# Designing a minibinder for a bacterial flavin reductase family protein

A proline on a surface loop marks this site on the target, a bacterial flavin reductase family protein. Around it lie leucines, exposed backbone groups and several glutamates.

Target sequence: MNKQVWKGSVLLGPIPPVLVSCGTLEHPNVFTVAWAGIINTHPPRLSISVRPSRYSHELISKSGEFVVNLPTQSLAKAVDWCGVKSGRTEDKFKAMNLTALPASQVSAPLVGESPVHLECRVFQTIPLGTHDLLLADILAVQVEESLLDEKGRLCLEKANLLAYAHGQYYGLGDQLGTFGWSVKKAEPGKGKKPKDKAIRGGKQNSTTAQKPDEIPTQHKEAHSTNLDSSTSSSSSRKADSFKDKKTTHKHKKPGHPGKKNSFSSRNKKPKGKRPTRG

Starting binder, 94 residues: GRFDMTVVLDATDAPDPFRVELRPANPRNVELRVLSDSGKLRLTQLLPAAPFADARTPDEALAAFRKRYGEQIAKYLRWKFGDEADAVKALLGL

The two are predicted to dock like this:
């Protein structure tokens, strides 16, 4: 299998898109964030990466509070729409038929149609260039009771959550294992279970379309349709994309084709500055 | 806090009998709870307590609930319970 070398880009996927709600119960807003992550367990903390031009950035900067709502597959259209449109010009809750409900510890509303809510308060904002990284304490979690088993465990695998990759939305596929299963030893005397009954193959209309033969990338970030762009994205920013034009690779020959990979022709490598990591 | 009563509404004649309650949860919140005998209707929702601060009777608490939260809760009940929301809404006066 042959590989191509592309310029550095934000090609990390699949990722979980989330609905982030902010504002107040009376004047709610919601936007989609694909770049959200848990960053600490004790105390519980997460981050979201938000363009400063987004209306929700202004709201969150003023209140210091927001709610992360985990979307189900039935919310996929709302997730996409809320990632494209701006709350500055749209009442997104009304447009997507979403219900704003009061949260328990923050002034920002919940998206009622989501089964899991993380109520957050910002403790630090780190400007990174095109985005600000908002670091937040998770003050409370609300979970839909139907996702709890009889012992009170959260069965998040039953929530029908979304994934996002390459501009496409997916549900989760079949469960492949549980944490640690790859190193668990078989119990003596239990034997292996036979294969399950035939699993009904639900057919999903999934696109198998390949990405274009080549992604036109530039030295600057390409304009992307990913979910981190503002829905009302101001028309003022544009990123050029361009092909990688440095093909000269300087390699000395000690001349051993000891590797079996495609190649590297001799290039003079510009040593760039370190990329920033979030 | 100031909301120290429990409002209980029963639908004992429904095909699946159910109860709706507004009750104190903590100083800042009132809990709306819906529970049917079959478990098909099940909801617990926290509501900020401030709109209930002047309520002195169950009817006043329900009026405050309808005024502040009625639209959102009615919409949410329809989404969560479908047609079965109608009985819950009727009991709440929504």
């Amino acid at each position: 299998m042959n590989k191509q070398v592309w310029k550095g880009s934000v090609l990390l996927g699949p990722i979980p898109p989330v609905l982030v709600s902010c504002g107040t119960l009376e004047h709610p807003n919601v936007f989609t964030v694909a770049w959200a992550g848990i960053i600490n367990t004790h105390p519980p903390r997460l981050s979201i990466s938000v363009r400063p031009s987004r209306y929700s950035h202004e709201l969150i900067s003023k209140s210091g509070e927001f709610v992360v709502n985990l979307p189900t597959q039935s919310l996929a259209k709302a997730v996409d729409w809320c990632g494209v449109k701006s709350g500055r010009t749209e009442d997104k809750f009304k447009a997507m038929n979403l219900t704003a409900l009061p949260a328990s510890q923050v002034s920002a509303p919940l998206v009622g149609e989501s089964p899991v809510h993380l109520e957050c308060r910002v403790f630090q904002t780190i400007p990174l260039g095109t985005h600000d990284l908002l670091l937040a304490d998770i003050l409370a979690v609300q979970v839909e009771e139907s996702l709890l088993d009889e012992k009170g465990r959260l069965c998040l695998e039953k929530a029908n959550l979304l994934a996002y990759a390459h501009g496409q939305y997916y549900g989760l596929g079949d469960q492949l294992g549980t944490f640690g299963w790859s190193v668990k030893k078989a119990e003596p005397g239990k034997g292996k279970k036979p294969k399950d009954k035939a699993i009904r193959g639900g057919k999903q209309n999934s696109t198998t379309a390949q990405k274009p033969d080549e992604i036109p990338t530039q030295h600057k970030e390409a304009h992307s349709t990913n979910l981190d762009s503002s829905t009302s994205s101001s028309s003022s920013r544009k990123a050029d994309s361009f092909k990688d034009k440095k093909t000269t690779h300087k390699h000395k020959k000690p001349g051993h084709p000891g590797k079996k990979n495609s190649f590297s022709s001799r290039n003079k490598k510009p040593k760039g500055k370190r990329p920033t990591r979030g | 806090g100031r909301f120290d009563m429990t409002v209980v509404l029963d639908a004992t004649d429904a095909p699946d009998p159910f109860r709706v309650e507004l009750r104190p949860a903590n100083p800042r919140n009132v809990e709306l709870r819906v529970l049917s005998d079959s478990g098909k209707l099940r909801l617990t929702q926290l509501l900020p307590a401030a709109p209930f601060a002047d309520a002195r009777t169950p009817d006043e608490a329900l009026a405050a609930f309808r005024k502040r939260y009625g639209e959102q809760i009615a919409k949410y009940l329809r989404w969560k319970f479908g047609d079965e929301a109608d009985a819950v809404k009727a009991l709440l006066g929504l």

That proline is target P102, and the binder's fourth strand rests against it. The binder's first helix meets the same loop and reaches target L25, E26 and E113. Each round tests one mutation against the incumbent, the best design so far. The structures and binding effects may be plausible, but all are computed and none is measured.

## The first helix and fourth strand

Problem: What does Y69N do in the first helix?

Solution: The variant is predicted to bind worse. Binder Y69 lies against target L25, a nonpolar contact that a small amide probably cannot replace. The variant has no reliable placement, so its contacts are unknown.

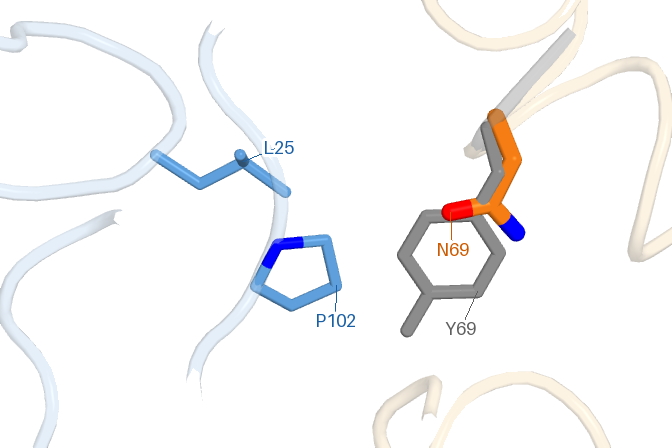
Y69N on the earlier pose near target L25 and P102, with the old side chain gray, the new one orange and target residues blue. Only one of the repeated predictions is pictured each time, with dashes for its possible hydrogen bonds; some don't hold up in repeat predictions, and the text doesn't count them.

Problem: How does Y76P fare further along the helix?

Solution: It brings a large predicted loss. Binder Y76 nestles against target T99, L101 and G112 and hydrogen-bonds to the G112 backbone. Proline lacks the aromatic ring and hydroxyl and may distort the helix, though no dependable pose emerges to check this.

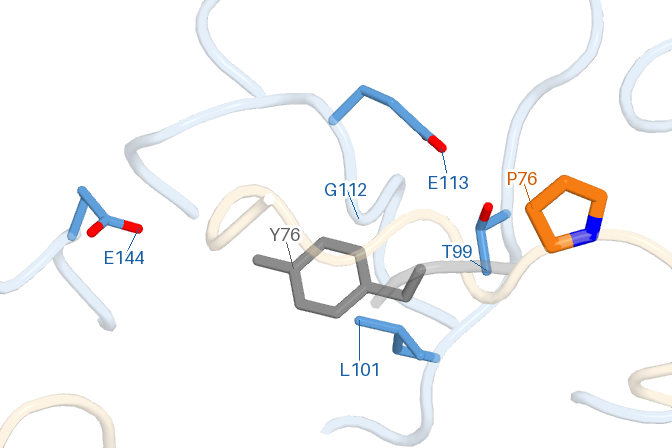
Y76P on the earlier pose, with target T99, L101, G112, E113 and E144.

Problem: What follows from L47F in the fourth strand?

Solution: A predicted gain makes this the incumbent. Both side chains contact target P102, but an aromatic face may suit the proline ring better. Binder N29 also picks up contact with target S104.

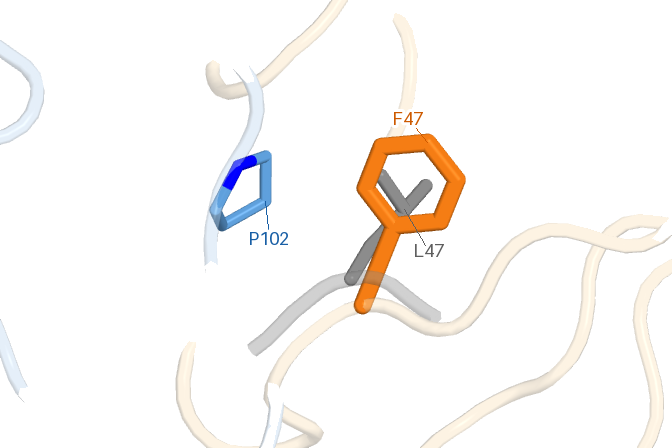
L47F beside target P102.

Problem: What happens with K75R in the first helix?

Solution: The result is a predicted loss. Arginine keeps lysine's hydrogen bond and contact with target N97, but gives up target T99 and the bond to the L98 backbone. The binder moves, and its N29, T44 and Y69 each lose an interaction. Shape seems to matter beyond charge.

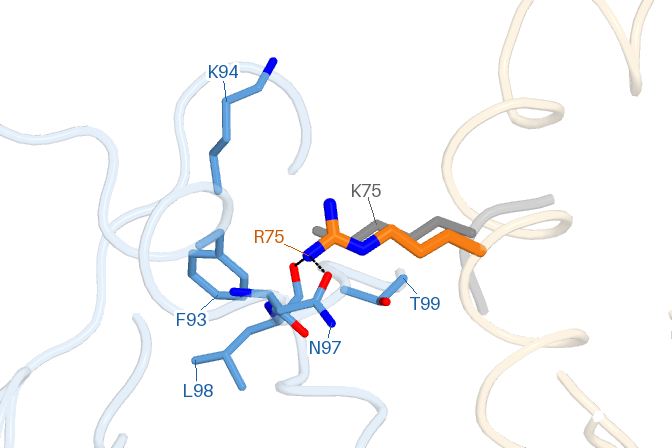
K75R among target F93, K94, N97, L98 and T99.

Problem: How does Q72N, a shorter amide on the same helix, compare?

Solution: It is predicted to bind better and is carried forward. Asparagine retains contact with target L25 and adds a hydrogen bond to the target A100 backbone. This may outweigh the bond between binder T44 and target E145, lost as the binder resettles.

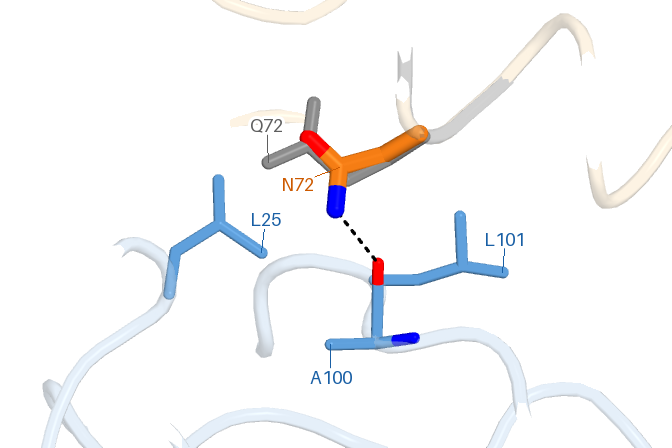
Q72N with target L25, A100 and L101.

Problem: What does L41E do in the fourth strand?

Solution: Predicted binding is about level, so the incumbent stays. Leucine touches target E145, whereas glutamate sets a like charge beside it. The expected repulsion does not show in the outcome, perhaps because the binder adjusts its position.

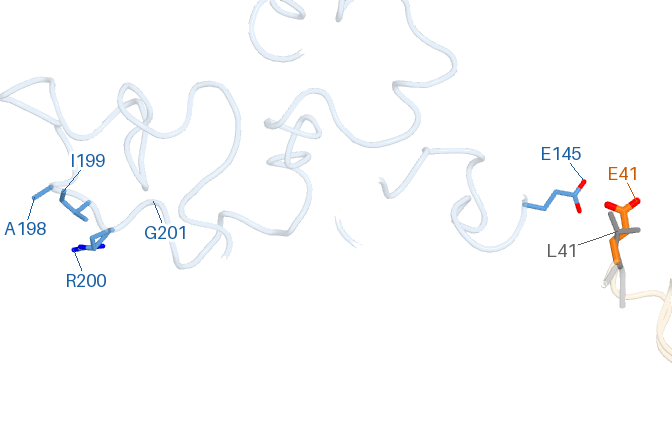
L41E with target E145, A198, I199, R200 and G201.

Problem: Back on the helix, what comes of N72S?

Solution: The design is predicted to bind far worse. Serine keeps the bond to the target A100 backbone but loses target L25, and new links from binder R42 and T44 to target E145 do not compensate. Asparagine may be favored because, unlike glutamine or serine, it engages both L25 and A100.

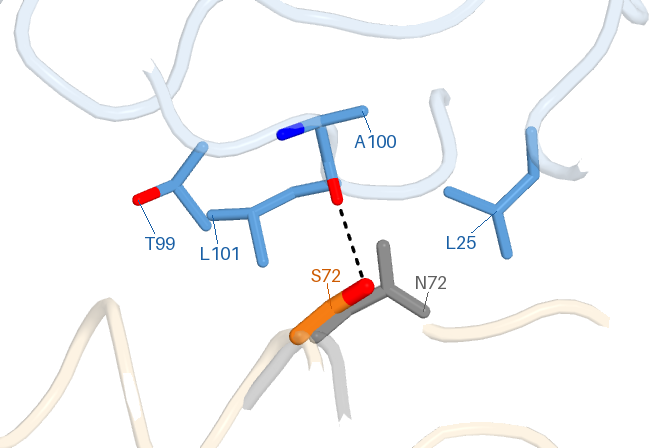
N72S near target L25, T99, A100 and L101.

## The middle of the fourth strand

Problem: What is the effect of L46V?

Solution: There is little predicted change, and leucine is retained. Either residue only grazes target P102 and S104, which may explain the tie, although the variant adopts a different pose.

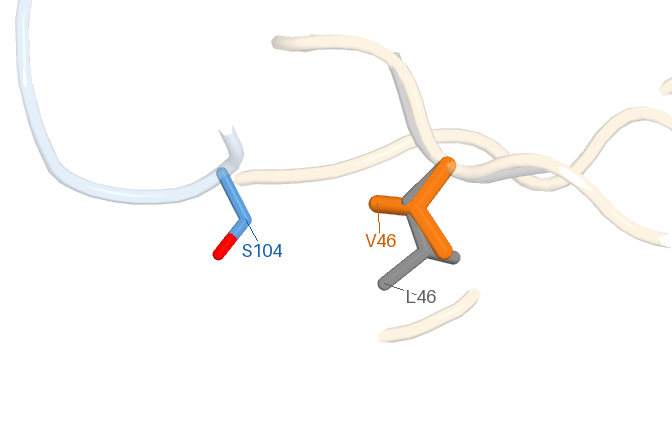
L46V near target S104.

Problem: What about Q45N next door?

Solution: A large predicted loss follows. Glutamine rests on target L101, which asparagine hardly reaches, although binder N72 gains contact with target A100 as the binder moves. The shortening that helps at binder position 72 apparently removes needed reach here.

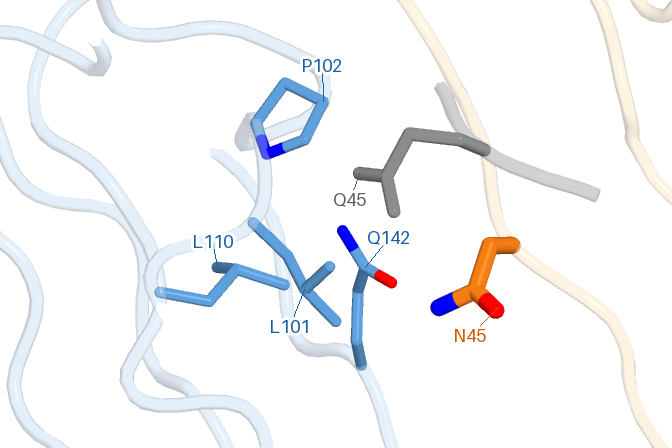
Q45N with target L101, P102, L110 and Q142.

Problem: How does the polar mutation L46Q fare?

Solution: Predicted binding holds steady, and the incumbent stands. Glutamine merely brushes target P102. In the adjusted pose, binder T44 bonds to target E145 and binder N72 lies against target A100, without evident net benefit.

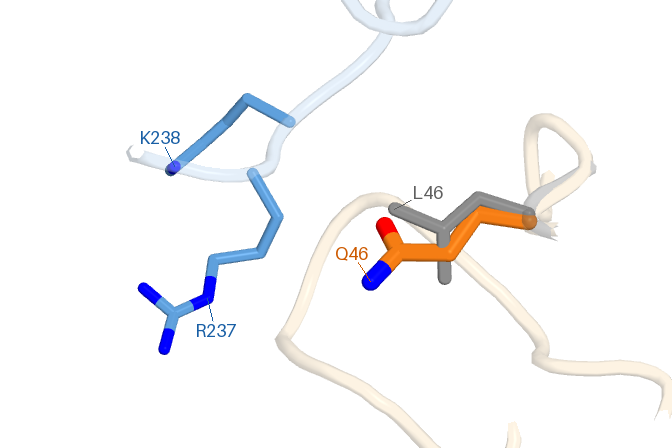
L46Q with target R237 and K238.

## The rim of the interface and beyond

Problem: What does E84A do in the second helix?

Solution: It yields a predicted gain and joins the incumbent. Neither residue makes lasting contact with the target, so local contacts do not explain this. The benefit may be indirect: the binder repositions, its R42 forming a salt bridge and its T44 a hydrogen bond with target E145.

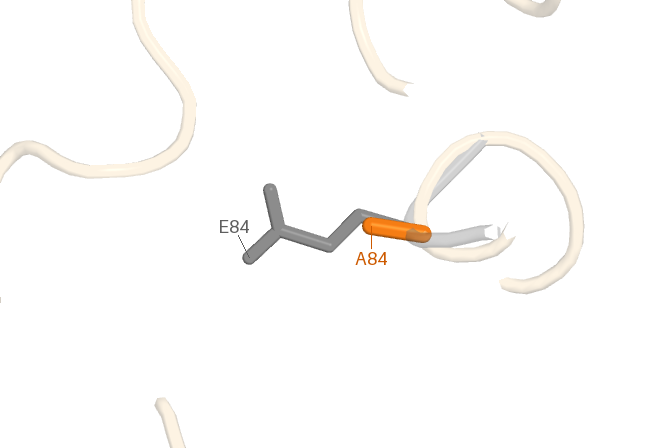
E84A, with no target residue close enough to draw.

Problem: How does R42Y compare in the fourth strand?

Solution: This variant is predicted to bind worse. With some movement of the binder, tyrosine touches and hydrogen-bonds to target E145, but arginine's salt bridge is gone. The glutamate seems to prefer a positive partner here.

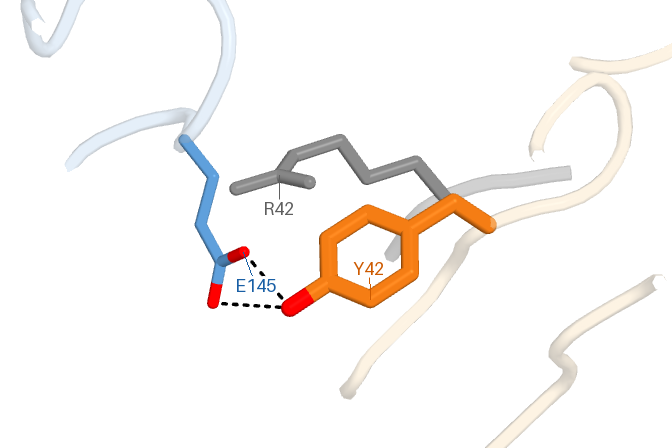
R42Y beside target E145.

Problem: What happens with G1L at the binder's N-terminus?

Solution: The prediction is essentially unchanged, so glycine stays. The binder moves, but neither residue in this loop holds on to the target.

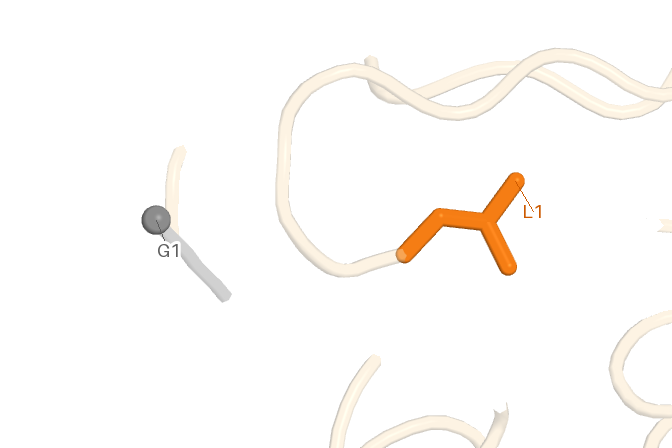
G1L, with no target residue within drawing range.

Problem: What does R68N bring to the first helix?

Solution: It brings a predicted loss. Arginine forms a salt bridge with target E26, while asparagine, in an altered pose, only skims target L25. Losing the charge pair is the likely cost.

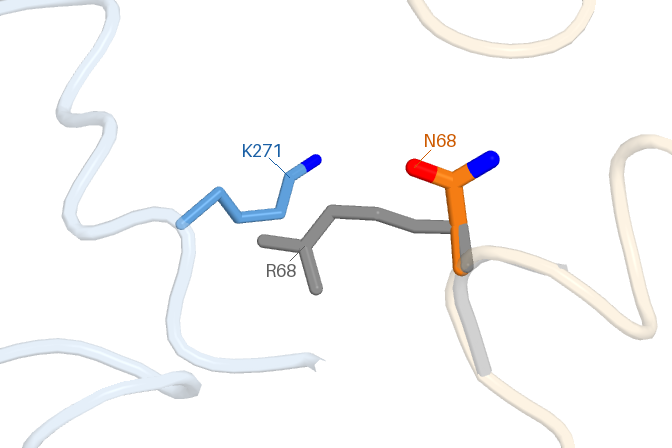
R68N with target K271.

Problem: How does the fourth strand respond to P48L?

Solution: The predicted loss is large. Binder P48 sits against target P102, whereas leucine makes only glancing contact with target A103 and S104 as the binder shifts. Proline's compact ring and constrained backbone may both support the fit.

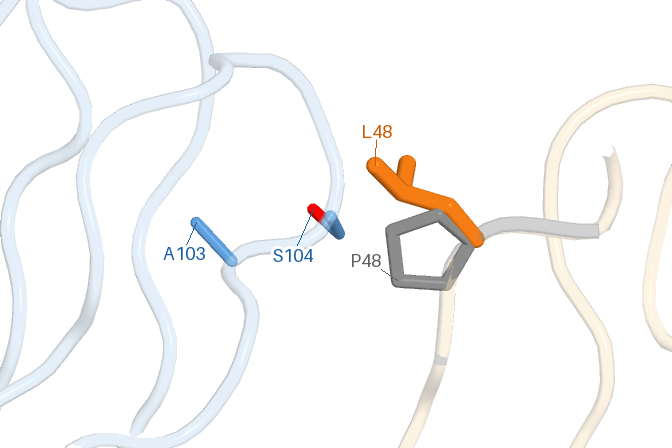
P48L near target A103 and S104.

Problem: What comes of R28K in a binder loop?

Solution: The round is a predicted tie, and arginine is kept. Its faint contacts with target S104 and Q105 vanish with lysine, while binder N29 gains a hydrogen bond to the S104 backbone in a shifted pose. Neither change appears decisive.

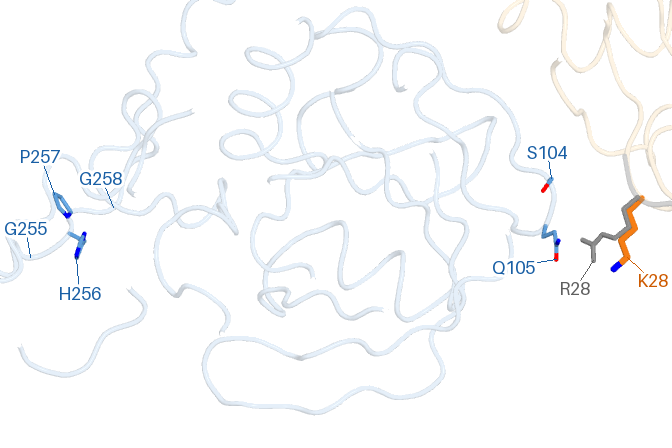
R28K with target residues including S104 and Q105.

Problem: What does the aromatic mutation G1F do at the N-terminus?

Solution: It is predicted to bind about equally well and is not adopted. Like glycine, phenylalanine finds no consistent partner on the target. Binder N29 again bonds to the target S104 backbone, without clear effect.

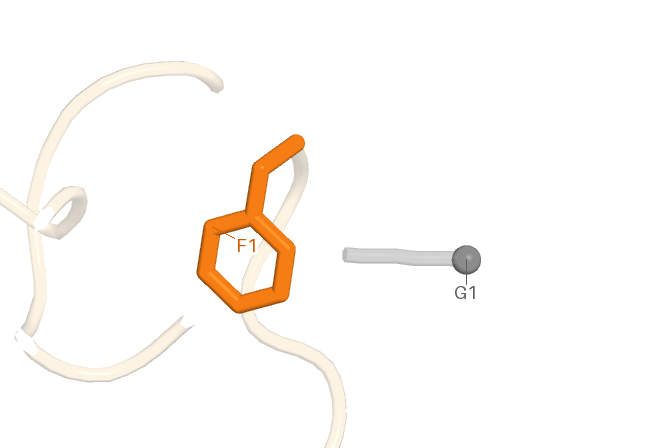
G1F, with no target residue near enough to show.

## The whole interface

The best design carries L47F, Q72N and E84A and is predicted to bind far better than the starting binder, with a confidently modelled interface.

Final sequence: GRFDMTVVLDATDAPDPFRVELRPANPRNVELRVLSDSGKLRLTQLFPAAPFADARTPDEALAAFRKRYGENIAKYLRWKFGDAADAVKALLGL

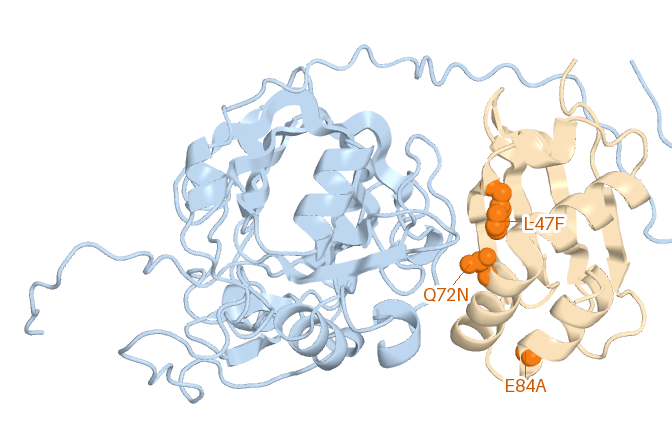
The final complex, with the target pale blue, the binder pale orange and the side chains changed by L47F, Q72N and E84A as orange spheres.

On the binder's strand, the predictions favor rings against target P102, supplied by F47 and P48, and a side chain at 45 that reaches target L101, as glutamine does. On the helix, they favor Y69 against target L25, and N72, K75 and Y76, which combine close contact with hydrogen bonds to the target backbone at A100, L98 and G112, respectively.

At the rim, they favor binder R42 and R68 opposite target E145 and E26. Binder K80 pairs with target E144 and binder W79 rests on target E113, though neither is tested by mutation. Binder positions 1, 28, 41 and 46 tolerate the mutations tried, and alanine is preferred to glutamate at 84.

The predictions argue against neutralizing those rim arginines, replacing the helix tyrosines with small or helix-breaking residues, or trading binder P48 for leucine. Even conservative mutations at binder positions 45, 72 and 75 are best avoided when they give up a close contact with the target's loops.